Biochemist: An arginine on a helix of our target, ATP synthase subunit delta from Myxococcota, meets all three binding loops of the starting nanobody.

The target sequence is MPAGSIARRYARALMSIGVEDGTYEALGRQVGVLAGAMKTSDELTQTLSNPAFPRADRRRILSALLERIGASKTVENFVLLLLDRERMGVLPDIARELDRMIDERTGRISAEVVSAQPLNEAQTARIKETLEKISGKQVQLSKREDPELLGGVVAKLGDVVYDGSLRTQLNQMRESLVG

The nanobody starts as QVQLVESGGGLVQPGGSLRLSCVASGFTSLEFLLSEMGWFRQAPGKEREGLSRILIFSPEYTSYSDSVKGRFTISRDNAKNTVYLQMNSLKPEDTAVYYCARVSVIGPPGAEYDYWGQGTQVTVSS

Predicted starting complex, target first:
């Protein structure tokens, strides 16, 4: 079974619980913290996902991390189930699917903007407004700087990438002249 | 040998800035990741004061004492097993020996810090 299909099934199960008791945004945040830590640390990911490590040790580590962020019993039970099923490697995909379901329910969409130079408030607001027009949803904007970018901005809205780089602008001009 | 090593202290004028570093020497990358770390200070004749804390695995989880909130920023660099304290808008009242400390997140809730650095002197004087 493809990992995306498995991840969607787990995310739906957790979302269903969160909708019933009104906690789905908190569940998304808590799952997101753990998934984020795994994405930024290959060592943590290997520790939690590798069955060569004693399960009791992996379980203790997971429980301690979840306690430190004040995770609900629902999230704790869910994550420990993943551990017992040797599915911790799917957690980042589960988190992504859950975020999509939450965004759909709340009329929001996440966007990341990468720029070569820091964006001021006016530039940020204009980009957010443009992305909201394109999506028809409230945009939650995060910003990142990449000095290697050759000017302009690149925006990711959900799964769609909008490349406002200088190279893309030049290509659009060339295409419009060639009719 | 496992230890915490502070650096970056010194003499600075009021209104100036300093960046302190605390290297978790001898920690594996995983031991560092599974840490809560904090900055403390102690001026002569005064009690030790907690300034800031950070969860290394989830660095958005930070806290600050009222005396430094808005002026000091804690951060970390996992590649270097290092925690930083960026101190801006320094005042003569910030003069103290600054310490970093660590406790494992795997231990019991509320466990006391189990490693302490030797301290670095910060002096704010015109």
């Amino acid at each position: 079974m493809p990992a995306g299909s498995i991840a969607r099934r787990y995310a739906r199960a957790l979302m269903s619980i969160g909708v019933e008791d009104g906690t789905y945004e908190a569940l998304g945040r808590q799952v997101g913290v753990l998934a984020g830590a795994m994405k930024t640390s290959d060592e943590l990911t290997q520790t939690l996902s590798n069955p060569a490590f004693p399960r009791a040790d992996r379980r203790r580590i997971l429980s301690a991390l979840l306690e430190r962020i004040g995770a609900s019993k629902t999230v704790e039970n869910f994550v420990l189930l993943l551990l017992d099923r040797e599915r911790m490697g799917v957690l980042p995909d589960i988190a992504r699917e859950l975020d999509r379901m939450i965004d759909e329910r709340t009329g929001r969409i996440s966007a990341e903007v990468v720029s070569a130079q820091p964006l001021n408030e006016a530039q940020t607001a204009r980009i957010k407004e443009t992305l909201e027009k394109i999506s028809g949803k409230q945009v939650q904007l995060s910003k990142r700087e990449d000095p290697e970018l050759l000017g302009g901005v690149v925006a990711k809205l959900g799964d769609v990438v909008y490349d406002g780089s200088l190279r893309t602008q030049l290509n659009q001009m060339r295409e419009s002249l060639v009719g | 040998q496992v230890q915490l090593v502070e650096s970056g202290g010194g003499l600075v004028q009021p209104g100036g800035s300093l960046r302190l570093s605390c290297v978790a020497s001898g920690f594996t990358s995983l031991e560092f990741l599974l840490s809560e770390m904090g900055w403390f200070r102690q001026a002569p004749g005064k009690e030790r004061e907690g300034l800031s804390r950070i969860l290394i695995f989830s660095p958005e989880y930070t806290s600050y004492s009222d005396s430094v909130k808005g002026r000091f920023t804690i951060s970390r660099d996992n590649a270097k097993n290092t925690v930083y304290l960026q101190m801006n808008s320094l005042k003569p009242e910030d003069t103290a020996v600054y310490y970093c400390a660590r406790v494992s997140v795997i231990g019991p809730p509320g466990a006391e810090y189990d490693y302490w650095g030797q301290g670095t002197q910060v002096t704010v004087s015109s």

What surrounds that arginine?

Structural biologist: Every structure and binding outcome here comes from prediction, with no measurement behind it. Numbering runs sequentially along each chain, without an antibody scheme. The arginine, target R68, forms a salt bridge with binder E36 and contacts binder L55, F57 and V105. Nearby, target L44, L65 and I69 offer hydrophobic surface.

Biochemist: The first variant is S29→Y/L30→H, in CDR1. Binder S29 grazes target E43, while L30 hydrogen-bonds to E43 through its backbone and rests against E43 and L44. What happens?

Structural biologist: Predicted affinity decreases sharply, and no reliable binding pose emerges. Histidine may suit the leucine's contacts poorly, or tyrosine may crowd the site; the pair cannot tell us which. The starting design remains our baseline.

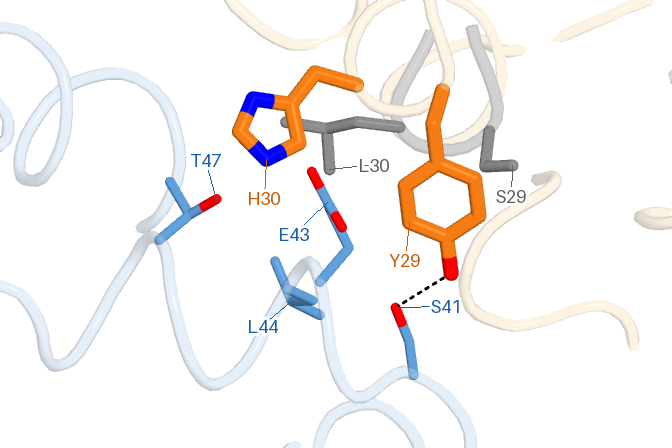
S29→Y/L30→H near target S41, E43, L44 and T47, with old side chains gray, new ones orange and target residues blue. Dashes in these pictures mark polar contacts in a single prediction; some don't hold up in repeat predictions, and the text doesn't count them.

Biochemist: And V105→I/I106→L in CDR3? Binder V105 lies against target R68, and I106 only brushes R60, I61 and A64.

Structural biologist: This is predicted to be helpful and becomes the baseline. I105 reaches target A64, L65 and R68, adding a backbone hydrogen bond to R68. L106 makes one to R60 and contacts target I61, as does binder L34. Fuller coverage of the helix probably helps, though neither mutation can take the credit alone.

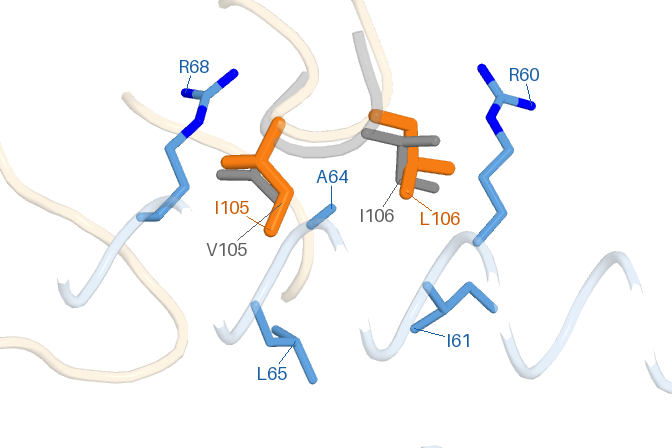
V105→I/I106→L beside target R60, I61, A64, L65 and R68.

Biochemist: What about L55→I/P108→A? Binder L55, in CDR2, leans on target R68, which P108 in CDR3 skims.

Structural biologist: The pair is computed to be unfavorable and is dropped. I55 still meets R68, while A108 has no lasting target contact. Altered branching or a floppier loop without proline could be responsible.

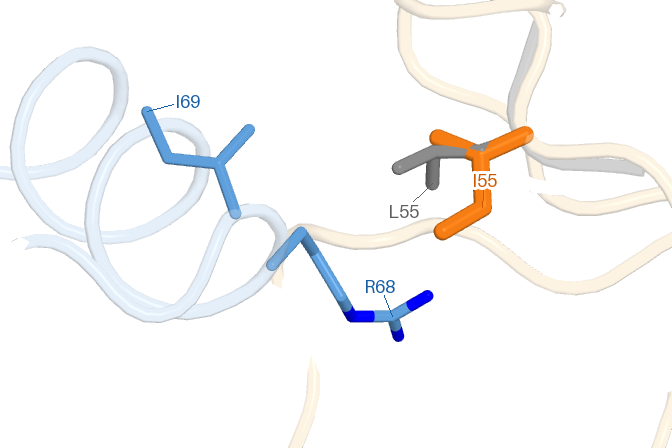
L55→I beside target R68 and I69.

Biochemist: Next is L106→D, replacing the leucine that contacts target I61 and bonds through its backbone to R60.

Structural biologist: It is expected to reduce affinity greatly, so leucine stays. No dependable pose appears. Although aspartate might seem a partner for R60, placing a charge against hydrophobic I61 is probably costly.

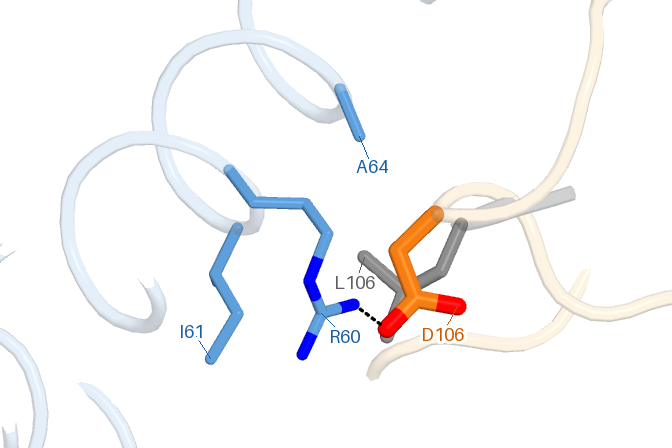
L106→D with target R60, I61 and A64.

Biochemist: How does F57→V fare? That CDR2 ring sits among target V33, A37, L65, R68 and I69.

Structural biologist: The variant is predicted to bind more weakly and is set aside. V57 keeps only L65. Binder L30 and L33 lose target L44, and I105 loses its hydrogen bond to R68, although binder L33 gains target S41 and binder Y61 bonds to the I69 backbone. Valine seems too small to span the helices.

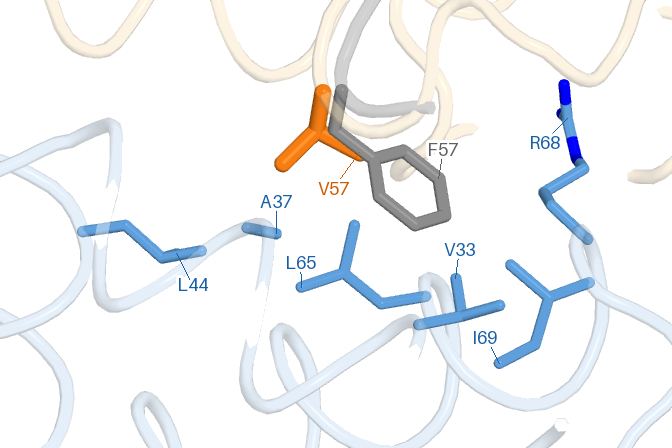
F57→V amid target V33, A37, L44, L65, R68 and I69.

Biochemist: Consider S29→V/L33→Y in CDR1, where the serine grazes target E43 and the leucine touches L44.

Structural biologist: This is predicted to be harmless, with no clear gain, so the baseline stands. V29 settles against E43. Y33 contacts target A37, T40, S41 and L44 and hydrogen-bonds to the A37 backbone, while binder Y61 picks up target V33. Extra contacts need not raise predicted affinity.

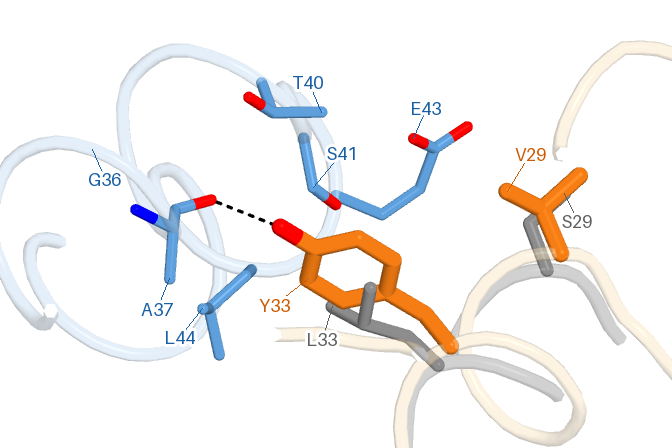
S29→V/L33→Y near target A37, T40, S41, E43 and L44.

Biochemist: What of F57→D, at the ring between target V33, A37, L65, R68 and I69?

Structural biologist: That is predicted to be very harmful, and phenylalanine is kept. The nanobody cannot be placed with confidence. Aspartate likely sacrifices the ring's packing and buries a charge in a mostly nonpolar patch, despite the neighboring arginine.

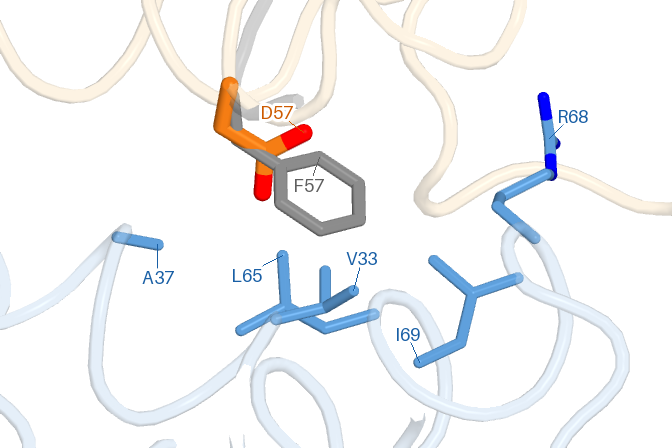
F57→D laid onto the earlier design's pose, with target V33, A37, L65, R68 and I69.

Biochemist: And E36→D, at the CDR1 glutamate that pairs with target R68?

Structural biologist: Predicted affinity decreases, so glutamate stays. D36 still forms the salt bridge, leaving the result unexplained by contacts. Perhaps the shorter side chain reaches with poorer geometry.

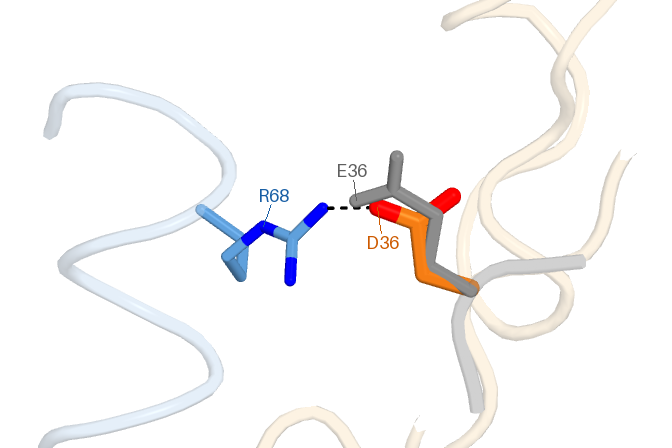
E36→D beside target R68.

Biochemist: Then L106→N/P108→V in CDR3. The leucine engages target R60 and I61, and the proline skims R68.

Structural biologist: The variant is computed to be strongly unfavorable and is discarded. It yields no trustworthy pose. As with aspartate, a polar residue at 106 may suit I61 badly, but losing the proline could also contribute.

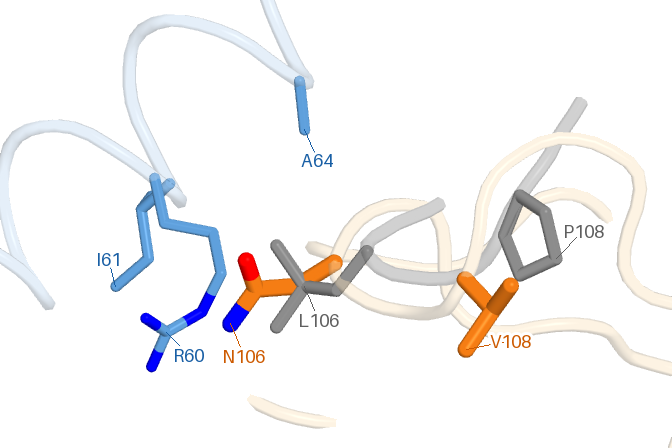
L106→N/P108→V near target R60, I61 and A64.

Biochemist: What does L33→V do, given that this CDR1 leucine rests on target L44?

Structural biologist: It is expected to enhance affinity and joins the baseline. The new valine contacts target S41 instead. Binder S29 now lies against target E43, binder Y61 against target V33, and framework N78 hydrogen-bonds to the backbone of target T40. A smaller side chain may let its neighbors settle closer, though the earlier tyrosine variant suggests that bulk can be accommodated too.

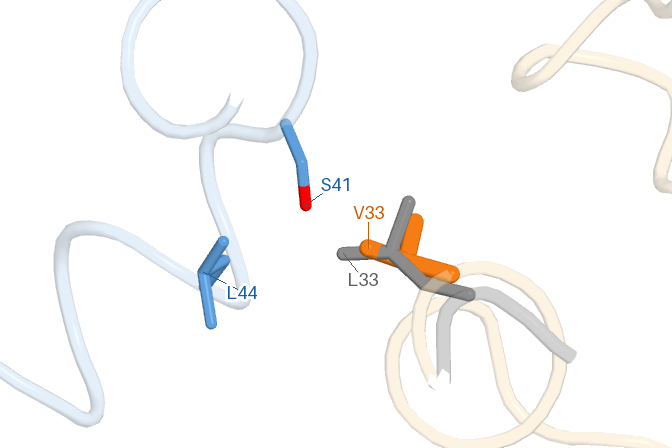
L33→V with target S41 and L44.

Biochemist: Next comes L30→G/G107→R. Binder L30 now contacts target E43, L44 and T47, with its backbone bond to E43, while G107 in CDR3 brushes R68.

Structural biologist: Together they are predicted to be harmful, and neither is kept. G30 makes backbone hydrogen bonds to target S41 and E43, and R107 to R68. Binder T28 bonds to E43, and S29 shifts from E43 to S41, but the recent Y61 and N78 contacts vanish. The added hydrogen bonds may not repay the lost leucine packing, though arginine beside R68 could also cost something.

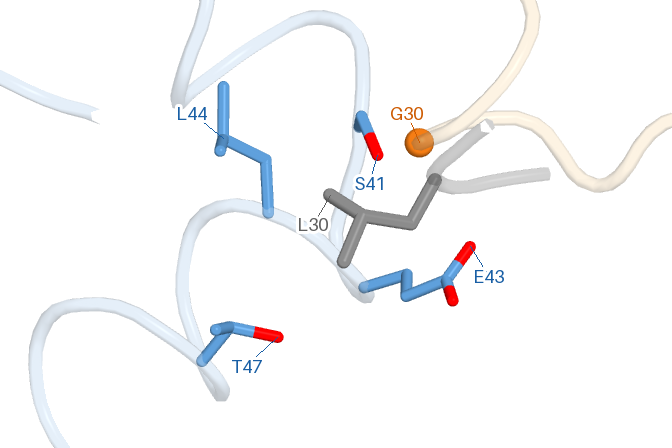
L30→G near target S41, E43, L44 and T47.

Biochemist: And S58→A? This CDR2 serine hardly reaches target V33.

Structural biologist: Predicted affinity increases, making this the baseline. A58 only grazes target V33 and I69, so contacts explain little. A methyl group may suit that nonpolar rim better than a hydroxyl.

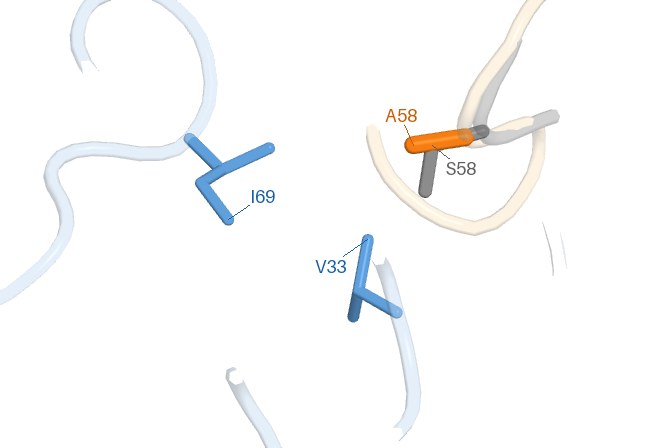
S58→A beside target V33 and I69.

Biochemist: What about G107→S? In this baseline, the glycine's backbone hydrogen-bonds to target R68.

Structural biologist: Predicted affinity is essentially unchanged, so glycine remains. Serine makes the same bond, plausibly because a backbone interaction needs no particular side chain.

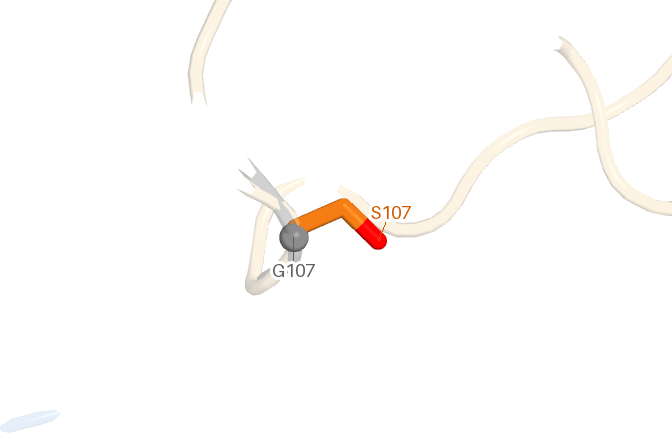
G107→S, with no target residue near enough to be drawn.

Biochemist: Suppose we take F57→V/G107→S. The ring now contacts target A37, L65, R68 and I69, and the glycine bonds to R68.

Structural biologist: The combination is predicted to bind more weakly, and the baseline holds. V57 retains A37 and L65 only, and S107 merely brushes R68. Binder E36 regains a salt bridge to R68 that the baseline lacks, while N78 loses its bond to target T40. Valine is the likelier cause, since alone it is computed to be unfavorable, whereas serine alone is neutral.

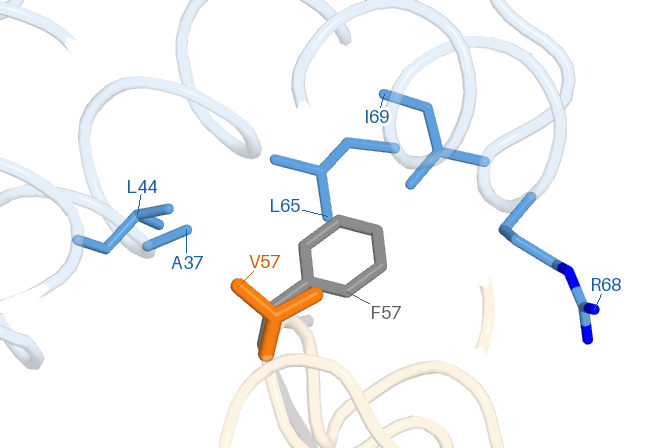
F57→V among target A37, L44, L65, R68 and I69.

Biochemist: And Y61→F, at the CDR2 tyrosine lying against target V33 and I69?

Structural biologist: It is computed to be neutral and is not carried forward. F61 keeps both contacts, although binder I105 loses target L65. The hydroxyl appears dispensable here.

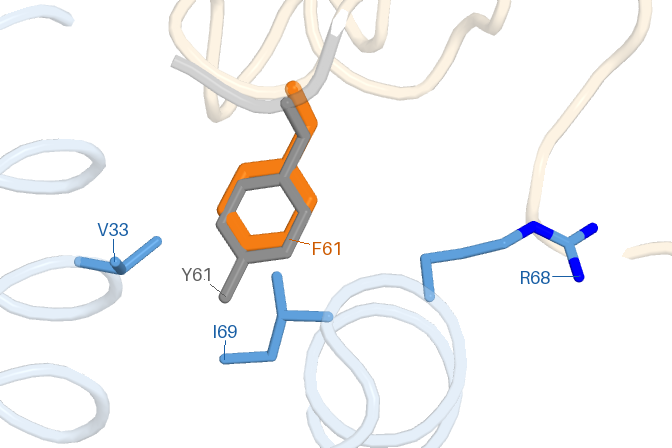
Y61→F with target V33, R68 and I69.

Biochemist: Which design comes out best overall?

Structural biologist: The one carrying L33→V/S58→A/V105→I/I106→L. It is predicted to bind far more tightly than the start, with a confidently modelled interface.

Its sequence is QVQLVESGGGLVQPGGSLRLSCVASGFTSLEFVLSEMGWFRQAPGKEREGLSRILIFAPEYTSYSDSVKGRFTISRDNAKNTVYLQMNSLKPEDTAVYYCARVSILGPPGAEYDYWGQGTQVTVSS

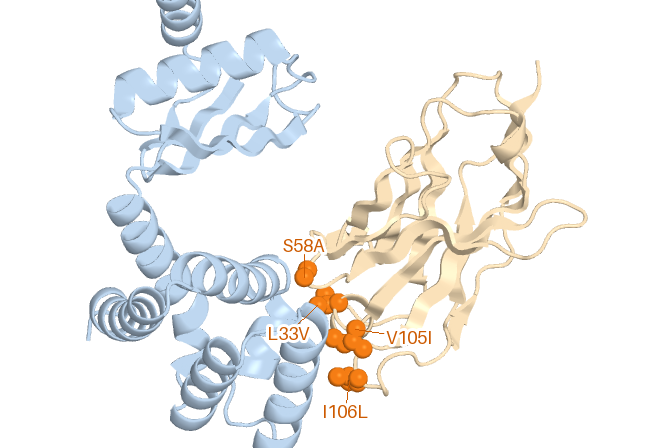
The whole final complex, with the target pale blue, the binder pale orange and side chains that differ from the start as orange spheres.

Biochemist: So what does this target want from a binder?

Structural biologist: The predictions favor hydrophobic side chains fitted along its helices. Binder F57 supplies a large ring against target A37, L65, R68 and I69. Binder I105 and L106 together cover target R60, I61, A64, L65 and R68, while binder L30 covers E43, L44 and T47. Around these, the binder fares well with a compact valine at 33, alanine at 58 and an aromatic ring at 61, and with L55 against R68. Glutamate is preferred to aspartate at 36, although its salt bridge comes and goes. Backbone hydrogen bonds to target E43 and R68, and bonds from framework R76 and N78 to target T40, complete the interface.

The predictions argue against shrinking binder F57 or putting aspartate at 57 or 106. Replacing L30, L55 or P108, or putting asparagine at 106, also looks risky, though that evidence comes only from paired mutations.